# Redesigning a nanobody against a TubC N-terminal docking domain-containing protein

Target, from Actinomycetota bacterium: MSTAHLTKLLVRARSTGIALEPEDGSVRVSPKAKLSPELREDLTRHKAELSAYLRWNEEEAYVLWKGALSYLAPFYLEAGFPNFDLEALRELDAQIEDAFAREDMLVLRIAVREWVVTARRAIAGHVAKDEGQA

Starting nanobody and first baseline (both chains are numbered sequentially): QVQLQESGGGLVQAGGSLRLSCAASGTIRPGNTMGWYRQAPGKERELVASIIGGILTNYADSVKGRFTISRDNAKNTVYLQMNSLKPEDTAVYYCAVSKRMLMTSVEDVDYWGQGTQVTVSS

Folding the sequences together gives this model.
Amino acid sequence: MSTAHLTKLLVRARSTGIALEPEDGSVRVSPKAKLSPELREDLTRHKAELSAYLRWNEEEAYVLWKGALSYLAPFYLEAGFPNFDLEALRELDAQIEDAFAREDMLVLRIAVREWVVTARRAIAGHVAKDEGQA
Amino acid sequence: QVQLQESGGGLVQAGGSLRLSCAASGTIRPGNTMGWYRQAPGKERELVASIIGGILTNYADSVKGRFTISRDNAKNTVYLQMNSLKPEDTAVYYCAVSKRMLMTSVEDVDYWGQGTQVTVSS
Repeated sequence: MSTAHLTKLLVRARSTGIALEPEDGSVRVSPKAKLSPELREDLTRHKAELSAYLRWNEEEAYVLWKGALSYLAPFYLEAGFPNFDLEALRELDAQIEDAFAREDMLVLRIAVREWVVTARRAIAGHVAKDEGQA
Repeated sequence: QVQLQESGGGLVQAGGSLRLSCAASGTIRPGNTMGWYRQAPGKERELVASIIGGILTNYADSVKGRFTISRDNAKNTVYLQMNSLKPEDTAVYYCAVSKRMLMTSVEDVDYWGQGTQVTVSS
């Protein structure tokens, strides 16, 4: 199953007010009363993958974080690149910190993905300005 | 909570070298940024160098090639090796830690050290 599919499934579950905890190859759900038959079947079918996907792993969390930062490394080291849209990145930076503080692997995965998307967009906008002047 | 203890400041002749150290107590995560700022008399506090997660070092243009930041993750200690010192480097140097990856202004700093005086005589 793709990581995008796992994320979508977990987000769908959380959006209904269901708490999900990884538990030795499975996922603990609470409250079970909010669990629709369709969602229950989906969670059960993929329980091992979901458990692994949700489980906090310090090493993996750090790898994801370093990957996100790597998109900025070439531009951050260039002294003349301070003014691309950092505000959107500041919000994602805060979400990443919160994910580490709460050891929430799902939030971390989402925030890192959005960081990469946002950074690429900001870089493309900055490059377009430079081409207009160079 | 994080507390920062700086050391290594002092008086040195132009062209000399100093090594600043800053030991952090408390919990510092890999994503936290550690760095050094300085403030000369009558001037605003400015970023000198920062190190983000062991991946990215960043330097003010005025110190590139002369200063080197490094971090000992096991000791939660950041160092600033200052070579080829100039009278213009005279300032109070402050250790800084941010919970964020992006530390581009003083407003991004969550914890400050007490400061250590560096004086470079001509």

Nothing here is measured in a lab: every structure and every outcome is a computed prediction.

## Step 1

Q: Binder Ile52 (CDR2) rests on target Trp65 and Leu69, Gly53 grazes target Tyr62 and Trp65, and Arg100 (CDR3) meets target Asp93 and Ala94. Would Ile52Phe/Gly53Glu/Arg100Asn make the complex more or less stable?

A: Less stable, by prediction, and no reliable pose emerges. Larger CDR2 side chains may crowd the target, but no change is isolated.

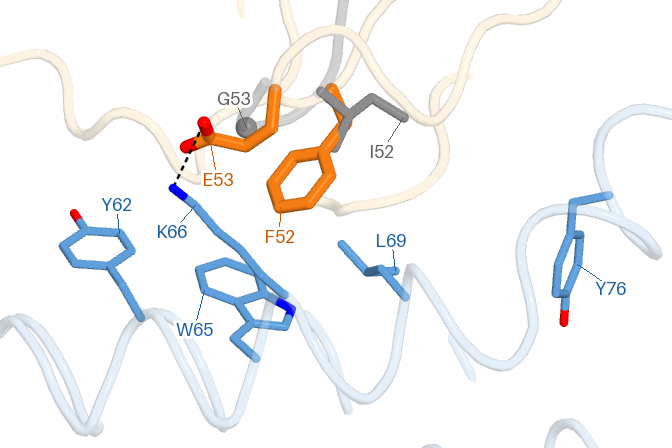
Ile52Phe/Gly53Glu near target Trp65 and Leu69, with old side chains gray, new ones orange and target residues blue. Here and below, any dashes link polar atoms that lie close in one sampled model; the text follows the consensus of the predictions, so the two can differ.

## Step 2

Q: Binder Leu102 (CDR3) touches target Leu89, and its backbone hydrogen-bonds to target Asp93. How would Leu102Arg fare against the baseline?

A: Likely worse, with no dependable pose. A positive charge probably suits neither the greasy target Leu89 nor nearby Arg90.

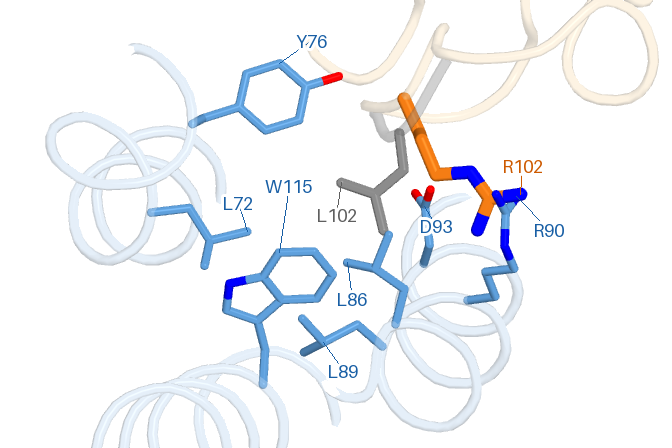
Leu102Arg, overlaid on the earlier pose, near target Leu89, Arg90 and Asp93.

## Step 3

Q: Binder Gly31 (CDR1) brushes target Trp65, Gly54 has no lasting contact, and Thr104 (CDR3) hydrogen-bonds to target Arg90. Should I expect Gly31Ser/Gly54Leu/Thr104Asp to boost binding?

A: Yes, a boost is predicted, and this becomes the baseline. Ser31 settles against Trp65, Asp104 forms a salt bridge with Arg90, and Leu54 finds no steady partner. Binder Leu56 and Leu102 also reach target Leu72. The charge pair plausibly helps, though the changes share the credit.

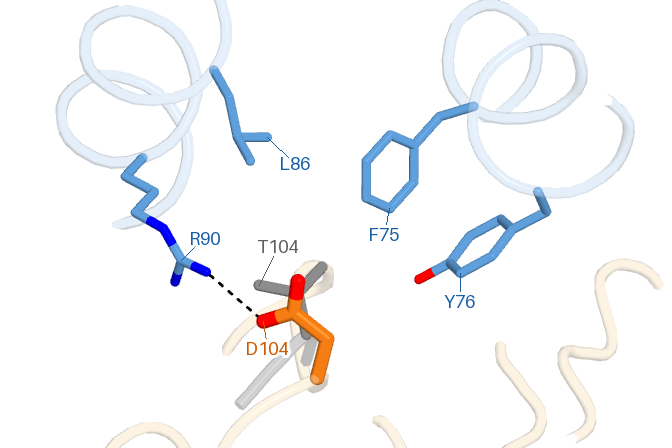
Thr104Asp near target Leu86 and Arg90.

## Step 4

Q: Binder Leu56 (CDR2) covers target Leu69, Leu72, Ala73 and Tyr76. Arg100 meets target Asp93 and Ala94, and Leu102 contacts target Leu72, Leu89, Arg90 and Asp93. Would Leu56Ile/Arg100Lys/Leu102Tyr raise or lower stability?

A: Predicted stability drops sharply, leaving no trustworthy pose. Isoleucine's earlier branching or tyrosine's bulk may spoil a close fit.

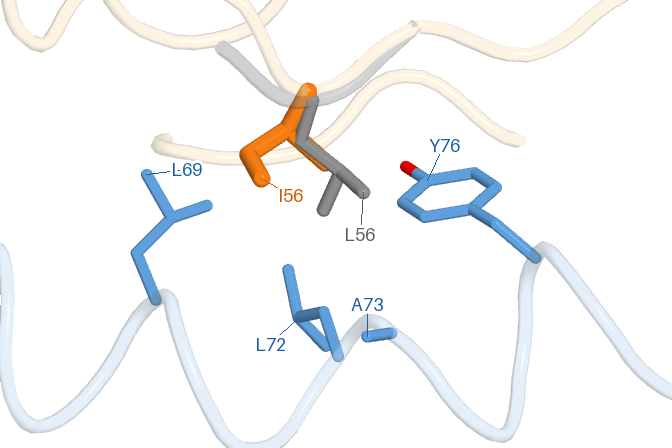
Leu56Ile, overlaid on the earlier pose, near target Leu69, Leu72, Ala73 and Tyr76.

## Step 5

Q: Binder Arg29 (CDR1) forms a salt bridge with target Glu97 and lies against target Phe100. How would Arg29Gln compare with the baseline?

A: Likely far worse, with the pose unresolved. Glutamine is shorter and neutral, so arginine's reach, charge or both seem important.

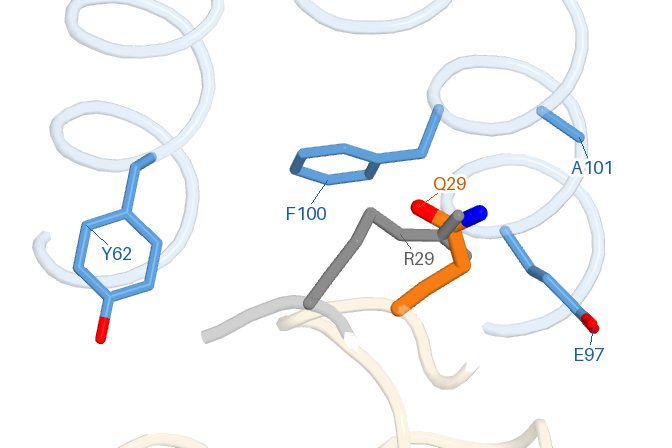
Arg29Gln near target Glu97 and Phe100.

## Step 6

Q: Binder Leu56 and Leu102 both touch target Leu72, while Arg100 lies against target Asp93 and Ala94. Should I expect Leu56Val/Arg100Glu/Leu102Val to strengthen binding?

A: No, expect a steep decline and no reliable pose. The valines may fall short of the hydrophobic surface, and Glu100 may repel Asp93.

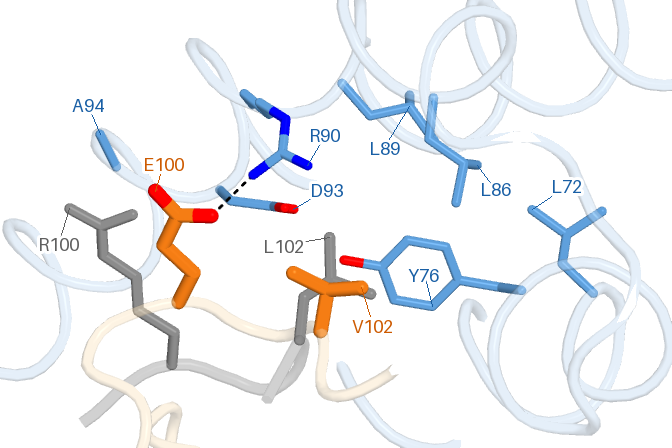
Leu102Val and Arg100Glu near target Leu72, Leu89 and Asp93.

## Step 7

Q: In CDR1, binder Pro30 rests on target Tyr62, Ser31 rests on target Trp65, and Asn32 skims target Glu97. Would Pro30Arg/Ser31Leu/Asn32Tyr leave the complex more or less stable?

A: Much less stable in the prediction, with no settled pose. Three larger neighbors may overfill this space.

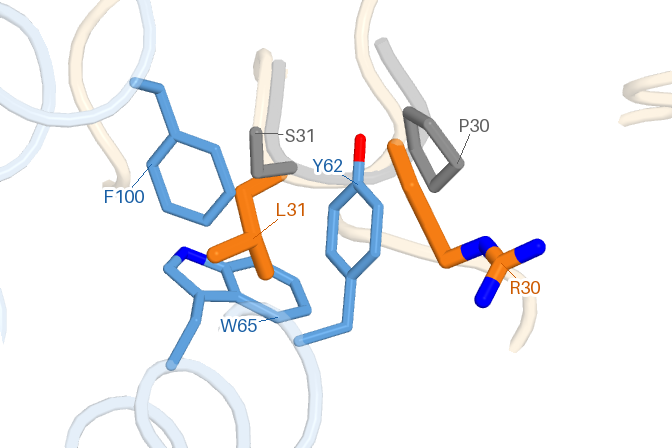
Ser31Leu and Pro30Arg, overlaid on the earlier pose, near target Tyr62, Trp65 and Phe100.

## Step 8

Q: Binder Ser31 lies against target Trp65. How would Ser31Pro fare against the baseline?

A: Likely better, and it is carried forward. Pro31 contacts target Tyr62, Trp65 and Phe100; its compact ring probably suits this aromatic cluster and stiffens the loop. Binder Arg29 trades its Glu97 bridge and Phe100 packing for a bridge to target Glu58, a hydrogen bond to Phe100's backbone and contact with target Glu103.

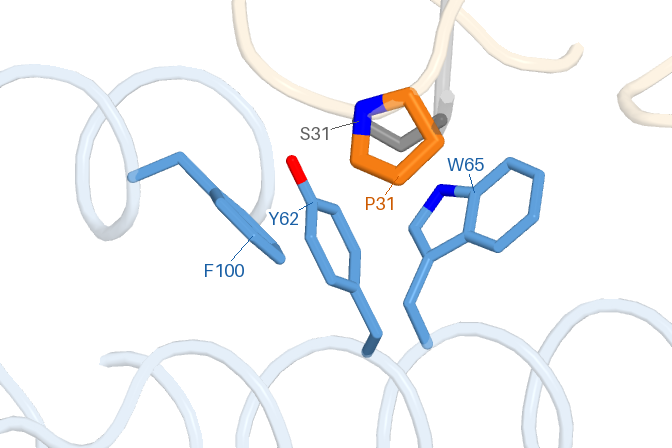
Ser31Pro near target Tyr62, Trp65 and Phe100.

## Step 9

Q: Binder Leu56 covers target Leu69, Leu72, Ala73 and Leu77, and Arg100 now bridges to target Glu97. Leu102 touches target Leu72, Leu86, Leu89 and Arg90. Should I expect a boost from Leu56Asp/Arg100Lys/Leu102Arg?

A: No, expect a large decline. The pose shifts: Asp56 only grazes target Tyr76 and Pro82, Lys100 touches Glu97 without bridging, and Arg102 sits beside the like-charged Arg90. Charging two hydrophobic anchors is the probable cost.

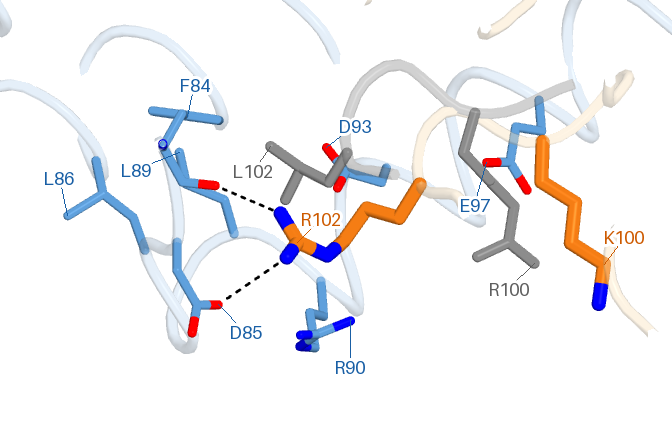
Leu102Arg and Arg100Lys near target Arg90, Asp93 and Glu97.

## Step 10

Q: Binder Pro30 now just brushes target Phe100, Leu54 has no steady partner, and Asp108 (CDR3) bridges to target Arg90. Would Pro30Asn/Leu54Gly/Asp108Gln make the complex more or less stable?

A: More stable, by prediction, giving a new baseline. Asn30 grazes Phe100, Gly54 stays free, and Gln108 only skims Arg90. Binder Arg29 and Arg100 also lose their bridges to target Glu58 and Glu97. The contacts do not explain the gain.

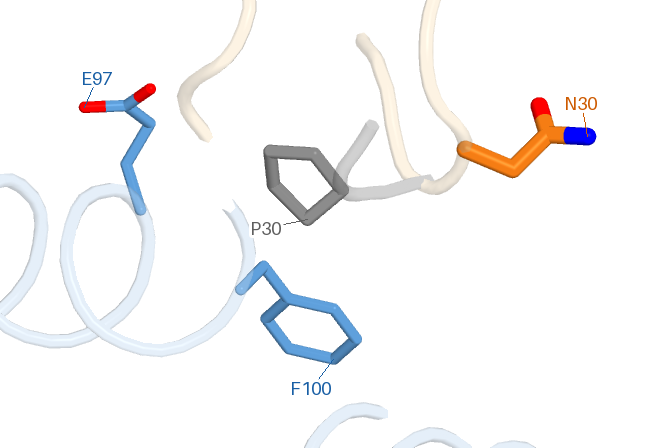
Pro30Asn near target Glu97 and Phe100.

## Step 11

Q: Binder Gly53 lightly touches target Trp65. How would Gly53Pro compare with the baseline?

A: Likely far worse. Pro53 makes no lasting contact, binder Ile52 loses target Tyr76, and Leu56 loses target Leu72 and Ala73, despite small CDR3 gains. The loop may need glycine's small size or backbone freedom to seat these neighbors.

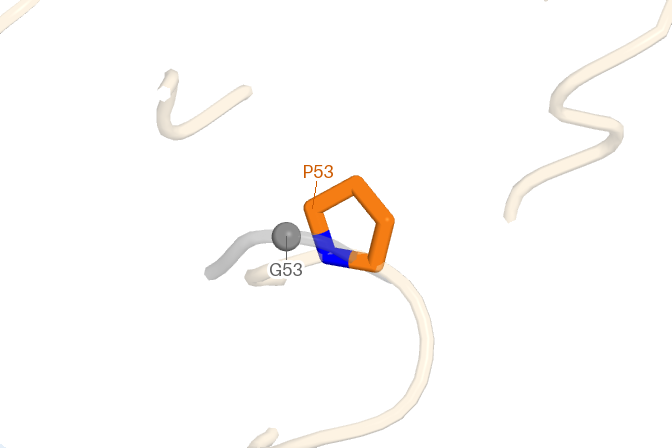
Gly53Pro, with the old binder overlaid on the new pose and no target residue near enough to draw.

## Step 12

Q: Binder Pro31 rests on target Trp65 and Phe100, while Asp104 bridges to target Arg90 and Gln108 grazes it. Should I expect Pro31Leu/Asp104Thr/Gln108Asp to improve binding?

A: No, expect a large decline. Leu31 keeps both aromatic partners, Thr104 hydrogen-bonds to Arg90, and Asp108 regains its bridge. Binder Ile55 loses target Lys66, and Met101 loses target Ile96. Reduced rigidity at 31 or the relocated charge could be responsible.

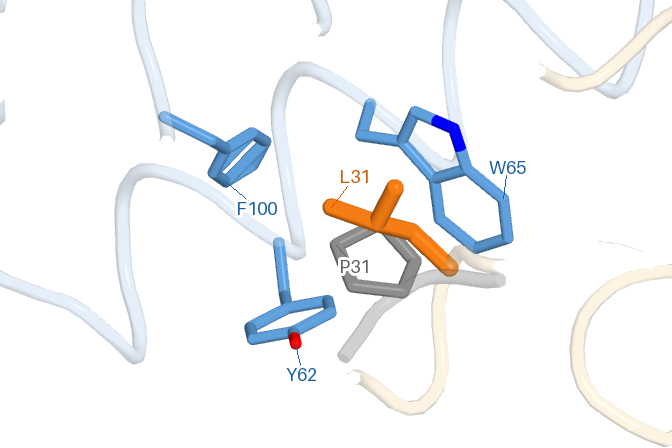
Pro31Leu near target Tyr62, Trp65 and Phe100.

## Step 13

Q: Binder Ile55 (CDR2) touches target Lys66 and Leu69. Met101 (CDR3) nestles among target Trp65, Leu69, Leu72, Ile96 and Trp115, and Leu102 against target Leu72, Leu86 and Leu89. Would Ile55Leu/Met101Gln/Leu102Thr raise or lower stability?

A: Predicted stability falls steeply, with no dependable pose. Polar side chains at 101 and 102 probably match this oily surface poorly, though neither is tested alone.

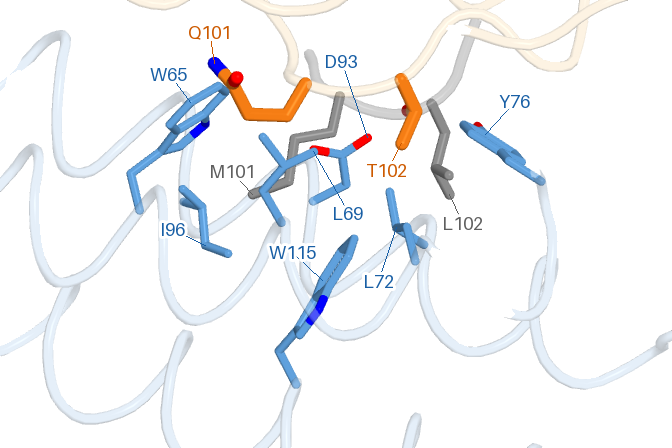
Met101Gln/Leu102Thr, overlaid on the earlier pose, near target Trp65, Leu72 and Trp115.

## Step 14

Q: Binder Asp104 forms a salt bridge with target Arg90. How would Asp104Ala fare against the baseline?

A: Likely far worse. Ala104 touches target Asn83 instead, and the pose shifts, with binder Ile52 leaving target Trp65 and Leu56 trading target Leu72 for Phe81. A polar link to Arg90, which aspartate and threonine offer but alanine cannot, seems to hold the binder in place.

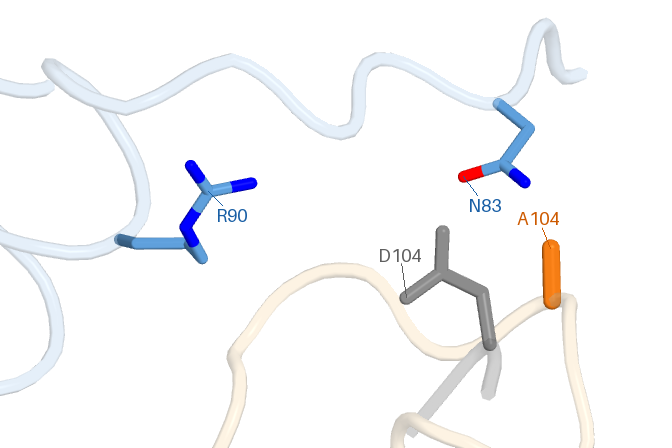
Asp104Ala near target Asn83 and Arg90.

## Step 15

Q: Binder Arg29 now lies on target Phe100 and Ala101, and Ile52 on target Trp65, Leu69 and Tyr76. Leu102 contacts target Leu72, Leu86, Leu89, Arg90 and Asp93. Should I expect Arg29His/Ile52Leu/Leu102Thr to boost binding?

A: No, expect a steep decline and no reliable pose. Histidine lacks arginine's reach, leucine alters the shape at 52, and threonine offers less hydrophobic surface; any could contribute.

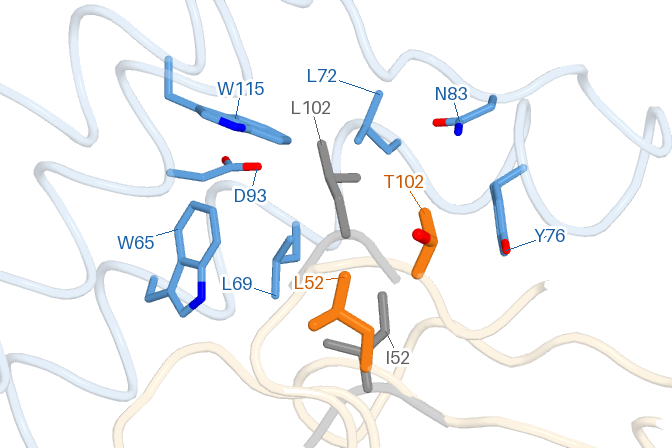
Leu102Thr and Ile52Leu near target Trp65, Leu69, Leu72 and Tyr76.

## The resulting design

The best design comes from step 10 and carries Pro30Asn/Gly31Pro/Thr104Asp/Asp108Gln relative to the start. Its predicted binding is far better than the start's, with moderate confidence in the modelled interface.

Its sequence: QVQLQESGGGLVQAGGSLRLSCAASGTIRNPNTMGWYRQAPGKERELVASIIGGILTNYADSVKGRFTISRDNAKNTVYLQMNSLKPEDTAVYYCAVSKRMLMDSVEQVDYWGQGTQVTVSS

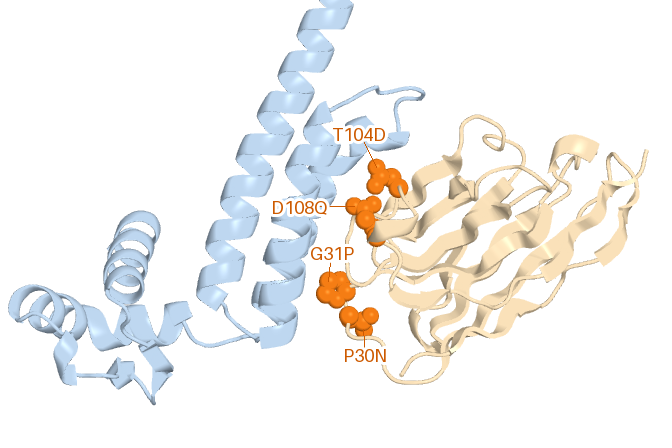
The final complex, with the target pale blue, the binder pale orange and side chains differing from the start as orange spheres.

## What this target wants

The predictions favor hydrophobic side chains along the target's helices. Binder Ile52, Ile55 and Leu56 gather around target Leu69, Met101 reaches target Trp65 and Trp115, and Leu102 meets target Leu72, Leu86 and Leu89. The backbones of Met101 and Leu102 hydrogen-bond to target Asp93.

Around this core, they favor a compact proline at binder position 31 against target Trp65 and Phe100, a long arginine at 29, glycine at 53, and aspartate at 104 facing target Arg90. Binder Arg100 stays beside target Asp93 and Glu97, though its replacements are only tested in combination.

Avoid a positive charge at binder position 102, proline at 53, shortening Arg29, or removing the polar group at 104. Polar or reshaped core residues and a bulkier CDR1 also fare poorly, on evidence from grouped changes. More salt bridges are not automatically favored, since predicted binding can improve while several disappear.